# A nanobody against a bacterial DUF3846 domain

The binder covered a surface of the bacterial DUF3846 domain-containing protein built around a largely hydrophobic strand. A helix and an acidic loop residue lay toward one end of that strand, and a patch mixing aromatic and acidic side chains lay toward the other.

Target sequence: MAETKVKAIVKEPGKEAEIKEVIIKLESLQKIVKGMIEIIPFPDIEGLDIILNEEGKLINLDPNILIPEYNDLAVGPIIVLGFDEDKGDHRSLSEEEIKKVKEYIKKNDAREFKGKIEDFLGVDFHIL

Starting nanobody: EVQLVESGGGLVQAGGSLRLSCVASGILREGDTLAWYRQPPGNERDWVATITSGSIRYADSVKGRFTVSRDNAKNTLYLQMNSLEPEDTATYYCWDYNREIWGQGTLVTVSS

In silico complex, binder last:
Amino acid sequence: MAETKVKAIVKEPGKEAEIKEVIIKLESLQKIVKGMIEIIPFPDIEGLDIILNEEGKLINLDPNILIPEYNDLAVGPIIVLGFDEDKGDHRSLSEEEIKKVKEYIKKNDAREFKGKIEDFLGVDFHIL
Amino acid sequence: EVQLVESGGGLVQAGGSLRLSCVASGILREGDTLAWYRQPPGNERDWVATITSGSIRYADSVKGRFTVSRDNAKNTLYLQMNSLEPEDTATYYCWDYNREIWGQGTLVTVSS
Repeated sequence: MAETKVKAIVKEPGKEAEIKEVIIKLESLQKIVKGMIEIIPFPDIEGLDIILNEEGKLINLDPNILIPEYNDLAVGPIIVLGFDEDKGDHRSLSEEEIKKVKEYIKKNDAREFKGKIEDFLGVDFHIL
Repeated sequence: EVQLVESGGGLVQAGGSLRLSCVASGILREGDTLAWYRQPPGNERDWVATITSGSIRYADSVKGRFTVSRDNAKNTLYLQMNSLEPEDTATYYCWDYNREIWGQGTLVTVSS
């Protein structure tokens, strides 16, 4: 089986977003997010997904990106990539999509909200 | 070890409806991503629909006619198929993206 590689954005807590080639295989995705994966839609941009650690809040991974649209906080490393509605597979981000994702990440980086995360979510996530 | 078992397939007249079930032997979590695929006779497997924790996406050929849902308490993924056409004839498979497993498939035959 040939390994499918896609151009994605990988964003780790405390670091800048990076454009990387990511292998679309469960094992590879799990290594990046450091555990079992969960997939959610990227807010307000058609055809994009976020892959993150399903148990990240339970194991207290670091805050990464606020997602105000979902009243949620992504924790731990995340992967942003495209979804191909013709084939039902993940696909590379376009150059336009990369620009939009980087802009969203810059605006919503948890580092910009460190002291207010609990107020924003209305939940003390240290208890989680 | 999780297994997926599809059921509900059969023979139906064009214009009819059918509901498929995919039952998991393990626990389906709210964050699981699940999908329906179909394989028409003599053809490759085609994507039908995907459900994530925050969205449901459909192939253009089934939009408006098929509806995906899931019942996590029953560990079951559903596919409601309405306004069936002969071109919908296929073996339907469920897919668990998080565990990389396929079900065995259930045959749907739509007669004109």

Residues are numbered sequentially along each chain, not by an antibody scheme. The target's central strand ran from Ile37 to Pro41, the helix supplied Leu26, the loop supplied Glu54, and the mixed patch included Asp49, Phe83 and Glu85. All structures and effects described here were computed, and none was measured in a laboratory. Each mutant was compared with its parent, the best design up to that point, and every substitution was in the nanobody.

## CDR2 and CDR3 along the central strand

Arg57Gln replaced a CDR2 arginine that formed a salt bridge with target Asp49 and rested against target Phe83. The mutant was predicted to bind worse, and the model could not place it reliably. Glutamine is shorter and neutral, so the loss of the ion pair was a likely cause.

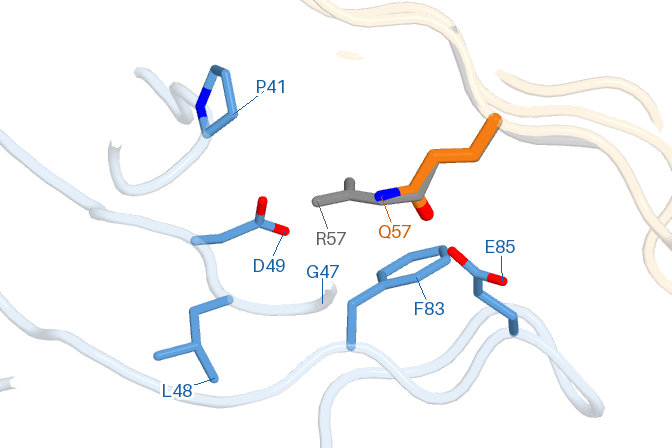
Arg57Gln overlaid on the parent's pose near target Asp49, Phe83 and Glu85, with the old side chain gray, the new one orange and target residues blue. Only one of the repeated predictions is pictured each time, with dashes for its possible hydrogen bonds; some don't hold up in repeat predictions, and the text doesn't count them.

Tyr97Gly removed the CDR3 ring that lay against target Ile37 and Ile39. The modelled interaction got weaker, and no dependable binding geometry emerged. Glycine probably left these isoleucines without a hydrophobic partner and may also have loosened the loop.

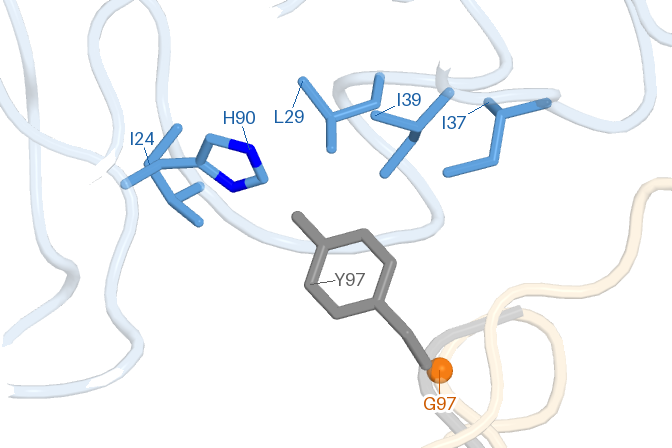
Tyr97Gly beside target Ile37 and Ile39.

Thr52Phe put an aromatic ring in place of a small CDR2 residue in contact with target Ile39. The predicted effect was negative, with the binder's position left uncertain. The ring may have been too bulky for a spot so close to the strand, and it lacked threonine's hydroxyl.

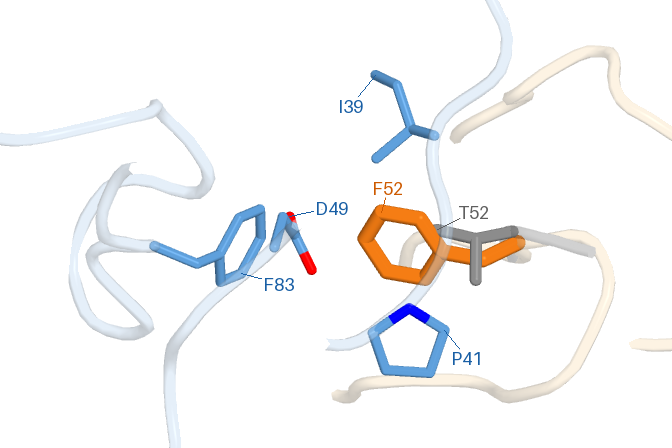
Thr52Phe superimposed on the parent's pose, with target Ile39, Pro41 and Phe83.

Arg57Lys kept a positive charge on the residue that met target Asp49 and Phe83. It underperformed in silico and gave no trustworthy pose. Charge alone thus seemed insufficient: arginine's flat guanidinium group reaches farther and can pair with a carboxylate through several hydrogen bonds.

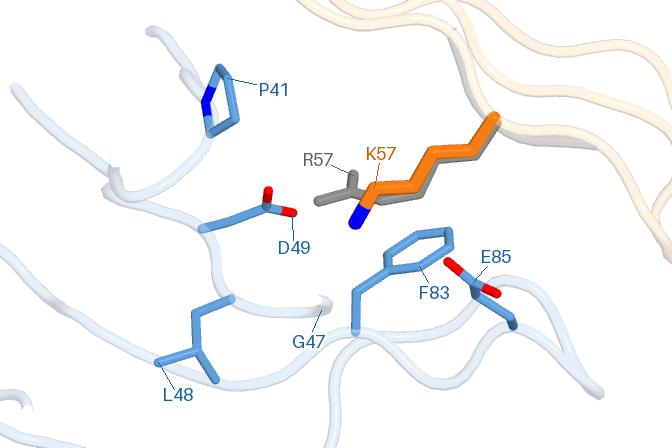
Arg57Lys laid onto the parent's pose near target Asp49 and Phe83.

Arg57Gly deleted that same side chain from between target Asp49 and Phe83. It was expected to reduce affinity, and the complex was not modelled with confidence. Glycine could presumably replace neither the salt bridge nor the contact with the ring.

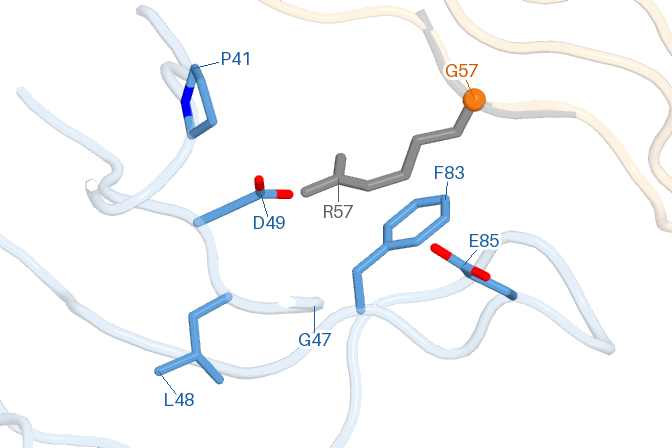
Arg57Gly overlaid on the parent's pose, facing target Asp49 and Phe83.

Arg57Asn offered target Asp49 and Phe83 a short, neutral amide. This mutant was also predicted to bind worse, without a settled orientation. Taken together, the replacements suggested that the site needed arginine's combination of reach, charge and shape.

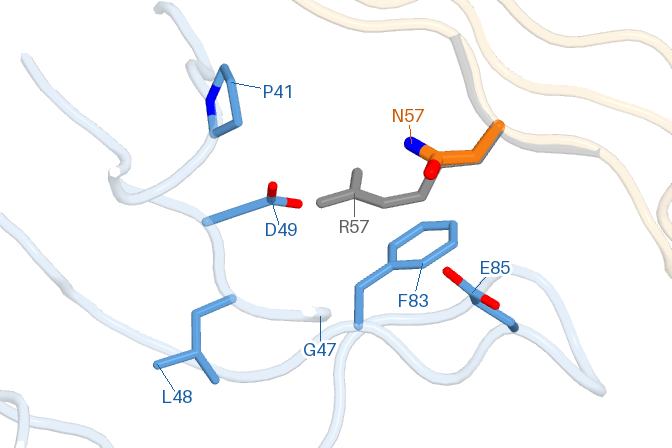
Arg57Asn superimposed on the parent's pose near target Asp49, Phe83 and Glu85.

Thr52Ser kept the hydroxyl but dropped the methyl group of the residue touching target Ile39. The modelled interaction weakened, and the docking became unreliable. That methyl may have supplied a close fit against the isoleucine or helped hold CDR2 in shape.

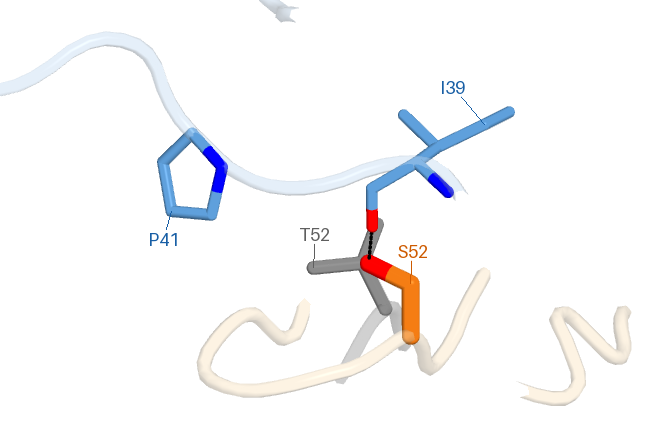
Thr52Ser next to target Ile39 and Pro41.

## The helix and its neighboring isoleucines

Glu100Lys reversed the charge of a CDR3 residue that touched target Leu26 and hydrogen-bonded to its backbone. The predicted effect was negative, and no clear pose was found. A carboxylate plausibly suited this spot, next to target Lys25, better than another positive charge did.

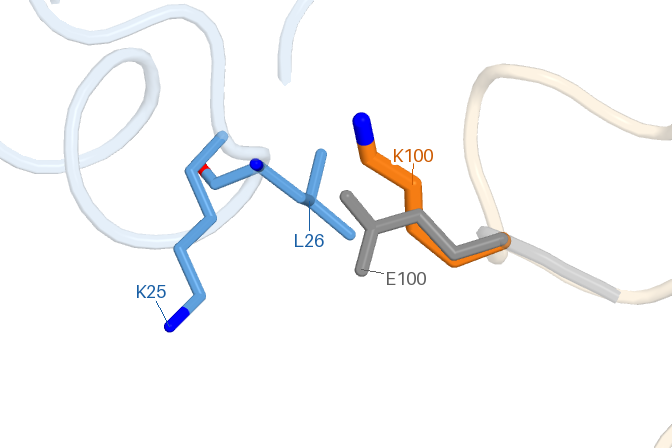
Glu100Lys laid onto the parent's pose beside target Lys25 and Leu26.

Tyr97Leu exchanged the ring against target Ile37 and Ile39 for a branched aliphatic side chain. The mutant outperformed its parent in silico by a wide margin and became the new parent. Leu97 kept the Ile37 contact and met target Leu26 instead of Ile39. Binder Asn98 gained contact with target Met36, while binder Arg29 lost its close packing with target Glu54. Given the glycine result, the site appeared to need hydrophobic bulk, with leucine fitting between helix and strand better than a rigid, polar-tipped ring.

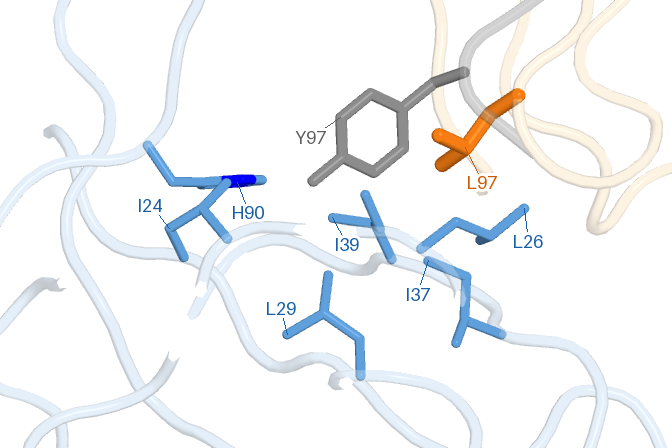
Tyr97Leu among target Leu26, Ile37 and Ile39.

## The acidic loop beyond Phe83

Ala59Arg lengthened a CDR2 residue that only grazed target Glu85. It was expected to enhance affinity and was carried forward with Tyr97Leu. Arg59 itself still made only marginal contact with Glu85, but binder Arg57 gained a salt bridge to that glutamate. The benefit may have been indirect, through a repositioned Arg57 or more positive charge facing an acidic loop.

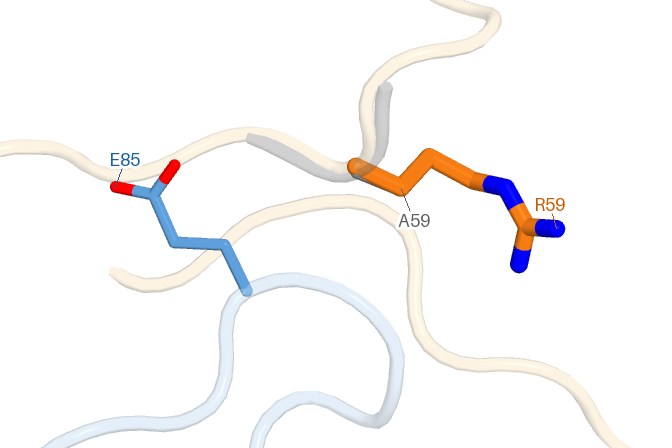
Ala59Arg near target Glu85.

## The helix and strand contacts in the new parent

Glu100Lys was tried again in this background, where Glu100 touched target Leu26 without the backbone hydrogen bond. The modelled interaction got much weaker, and the binder had no reliable placement. Loss of that bond could therefore not be the whole explanation, which left an unfavorable charge near target Lys25 as a plausible cause.

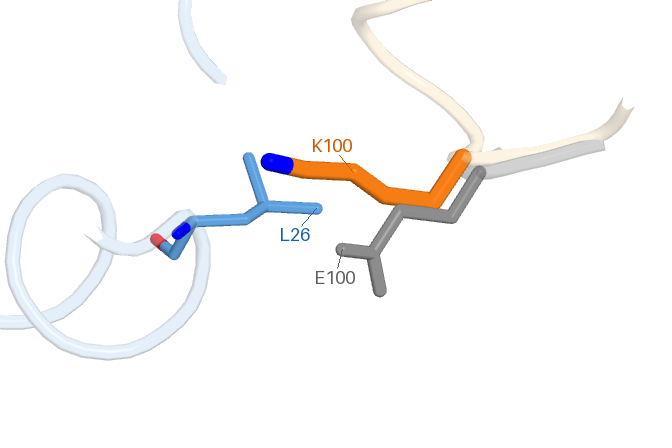
Glu100Lys overlaid on the parent's pose at target Leu26.

Thr52Val preserved the branched shape of the residue against target Ile39 but swapped its hydroxyl for a methyl. The mutant was predicted to bind far worse and yielded no credible pose. Together with the phenylalanine and serine results, this implied that both threonine's shape and its hydroxyl mattered. The target contacts did not reveal what the hydroxyl contributed.

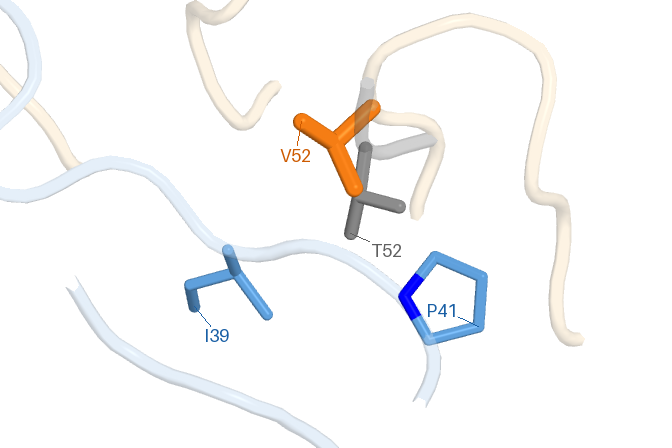
Thr52Val superimposed on the parent's pose beside target Ile39 and Pro41.

## Around Glu54 and the strand backbone

Asp32His replaced a CDR1 aspartate that sat close to the like charge of target Glu54. The predicted effect was positive, and the substitution joined Tyr97Leu and Ala59Arg in the parent. His32 made no persistent target contact, so relief of repulsion was the likeliest reason. Elsewhere, binder Thr33 regained contact with target Ile39 and binder Glu100 recovered its hydrogen bond to the Leu26 backbone, while binder Asn98 lost contact with target Met36.

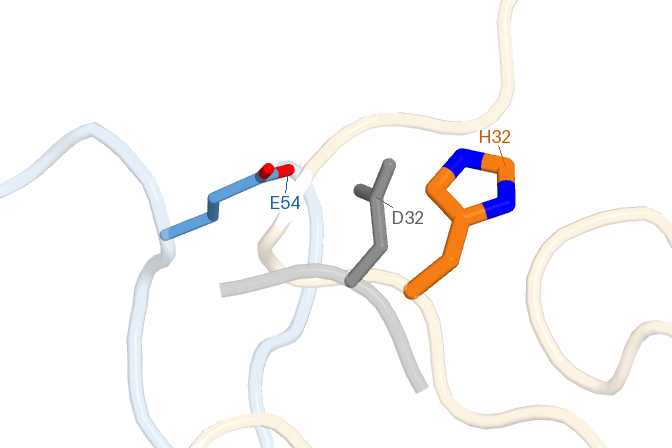
Asp32His near target Glu54.

Asn98Phe replaced the CDR3 residue that hydrogen-bonded to the backbone of target Ile37. It underperformed badly in silico. Phe98 lay against target Leu26, Met36 and Ile37, but the hydrogen bond was gone. The added hydrophobic contact apparently could not substitute for a polar link that helped align CDR3 with the strand.

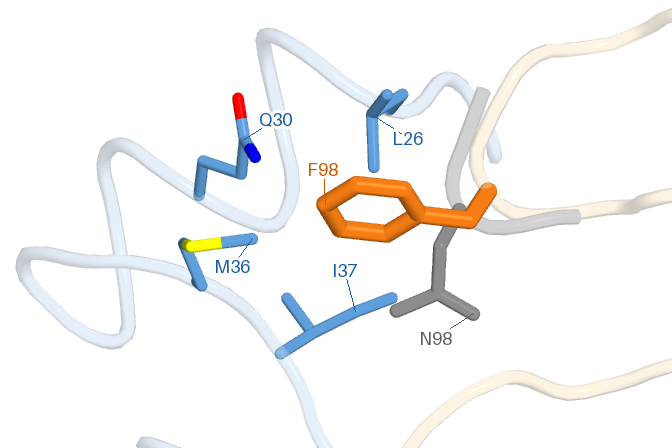
Asn98Phe with target Leu26, Met36 and Ile37.

Asn98Lys put a long, charged side chain at the same link to the target Ile37 backbone. It was expected to reduce affinity sharply, and the model did not settle on a complex. Lysine can donate hydrogen bonds, but it was probably too long and flexible to reproduce the geometry of asparagine's compact amide.

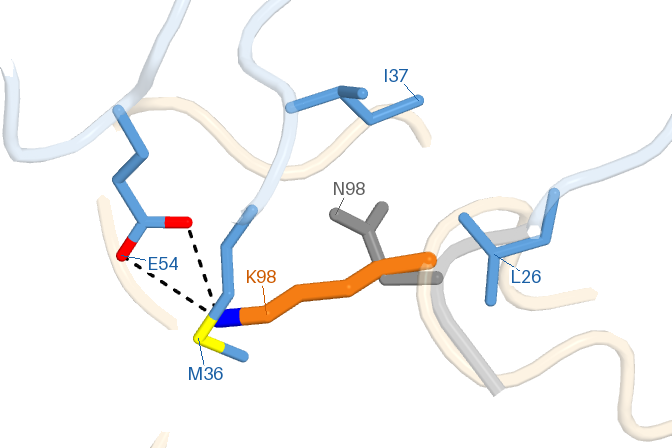
Asn98Lys among target Leu26, Met36, Ile37 and Glu54.

Arg29Asn shortened and neutralized the CDR1 residue that lay against target Glu54 and formed a salt bridge with it. The modelled interaction got weaker. Asn29 still hydrogen-bonded to Glu54, but a neutral bond seemed a poorer match than an ion pair. This agreed with Asp32His in suggesting that charge mattered around this glutamate.

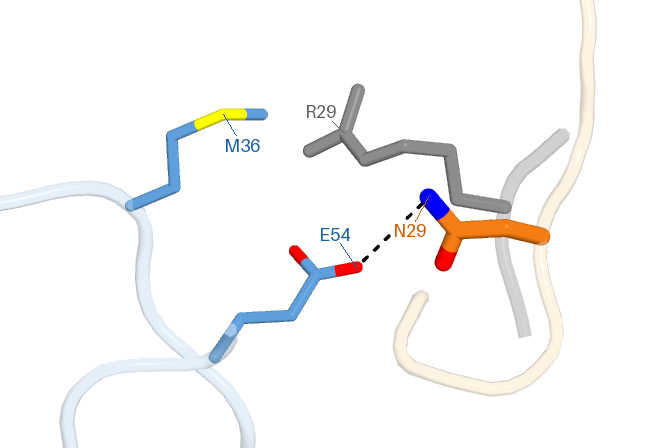
Arg29Asn near target Met36 and Glu54.

Gly54Ile added a branched side chain in CDR2 where the binder's glycine only brushed target Ile39 and Pro41. The mutant was predicted to bind much worse. Ile54 reached target Ile40, Pro41 and Tyr70, binder Leu97 met target Ile39, and binder Tyr37 gained a hydrogen bond to the target Gly88 backbone. However, binder Ser53 lost both its packing with target Glu38 and its hydrogen bond to the Ile39 backbone, and binder Thr33 lost contact with Ile39. The extra bulk probably shifted CDR2 off the strand, at a cost the new contacts did not repay.

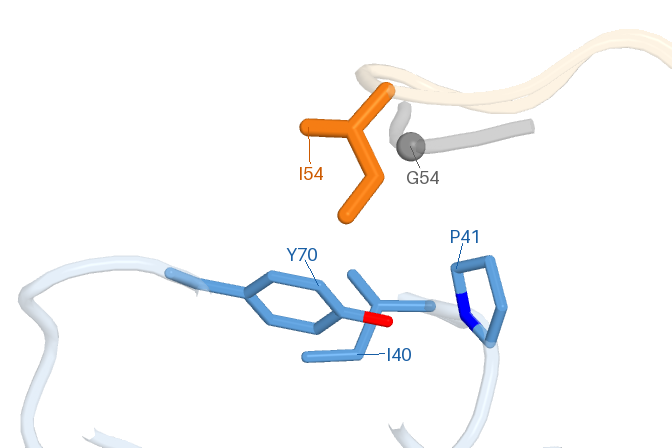
Gly54Ile beside target Ile40, Pro41 and Tyr70.

Asn98Leu placed a nonpolar residue of similar size at the hydrogen bond to the target Ile37 backbone. The predicted effect was strongly negative. Leu98 touched target Leu26, Leu29 and Ile37 but made no such bond. Binder Arg29 gained a salt bridge to target Glu55, and binder Glu100 lost its packing with Leu26. Since a near match in size did not help, the amide itself seemed to be what the site needed.

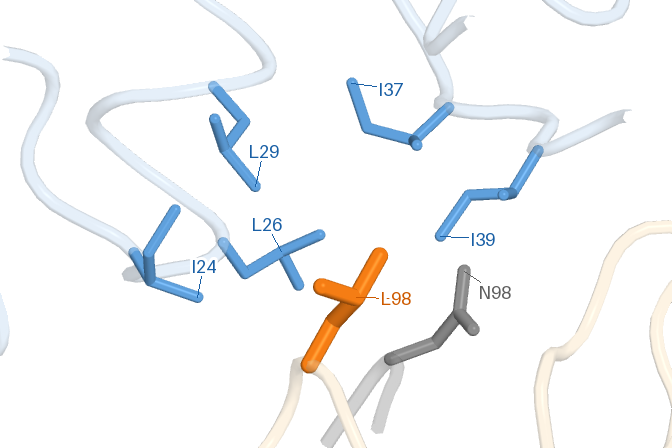
Asn98Leu with the parent laid onto the mutant's pose, near target Leu26, Leu29 and Ile37.

## The interface as a whole

The best design was Asp32His + Ala59Arg + Tyr97Leu. It was predicted to bind far better than the starting nanobody, with a confidently modelled interface.

Final nanobody: EVQLVESGGGLVQAGGSLRLSCVASGILREGHTLAWYRQPPGNERDWVATITSGSIRYRDSVKGRFTVSRDNAKNTLYLQMNSLEPEDTATYYCWDLNREIWGQGTLVTVSS

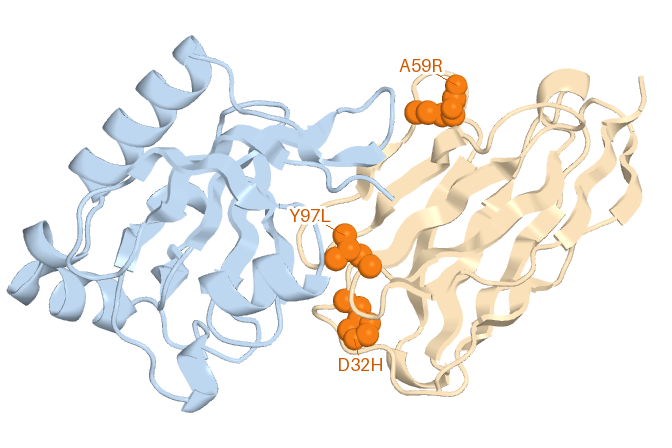
The whole final complex, with the target pale blue, the binder pale orange and the side chains that differ from the start as orange spheres.

Along the target's central strand, the predictions favored a close fit supported by backbone hydrogen bonds. Binder Asn98 bonded to Ile37, and binder Ser53 to Ile39. Small CDR2 residues suited this stretch, specifically threonine at 52 and glycine at 54. A medium-sized aliphatic residue at binder position 97, against target Ile37, gave the largest predicted gain.

On the flanks, the predictions favored complementary charge: arginine at binder position 57 for target Asp49 and Glu85, another nearby at 59, and arginine at 29 with no acid at 32 for target Glu54. Beside the helix, glutamate was preferred to lysine at binder position 100. The framework also contributed contacts, with Trp47 against target Phe83 and the following loop and Lys63 paired with Glu85, while binder Asp60 remained near that glutamate's like charge. None of these framework positions was varied.

The predictions argued against replacing Arg57, even with lysine, and against altering Thr52, even conservatively. They also disfavored trading a hydrogen bond to the strand's backbone for more hydrophobic contact, as happened with bulky residues at binder positions 54 and 98.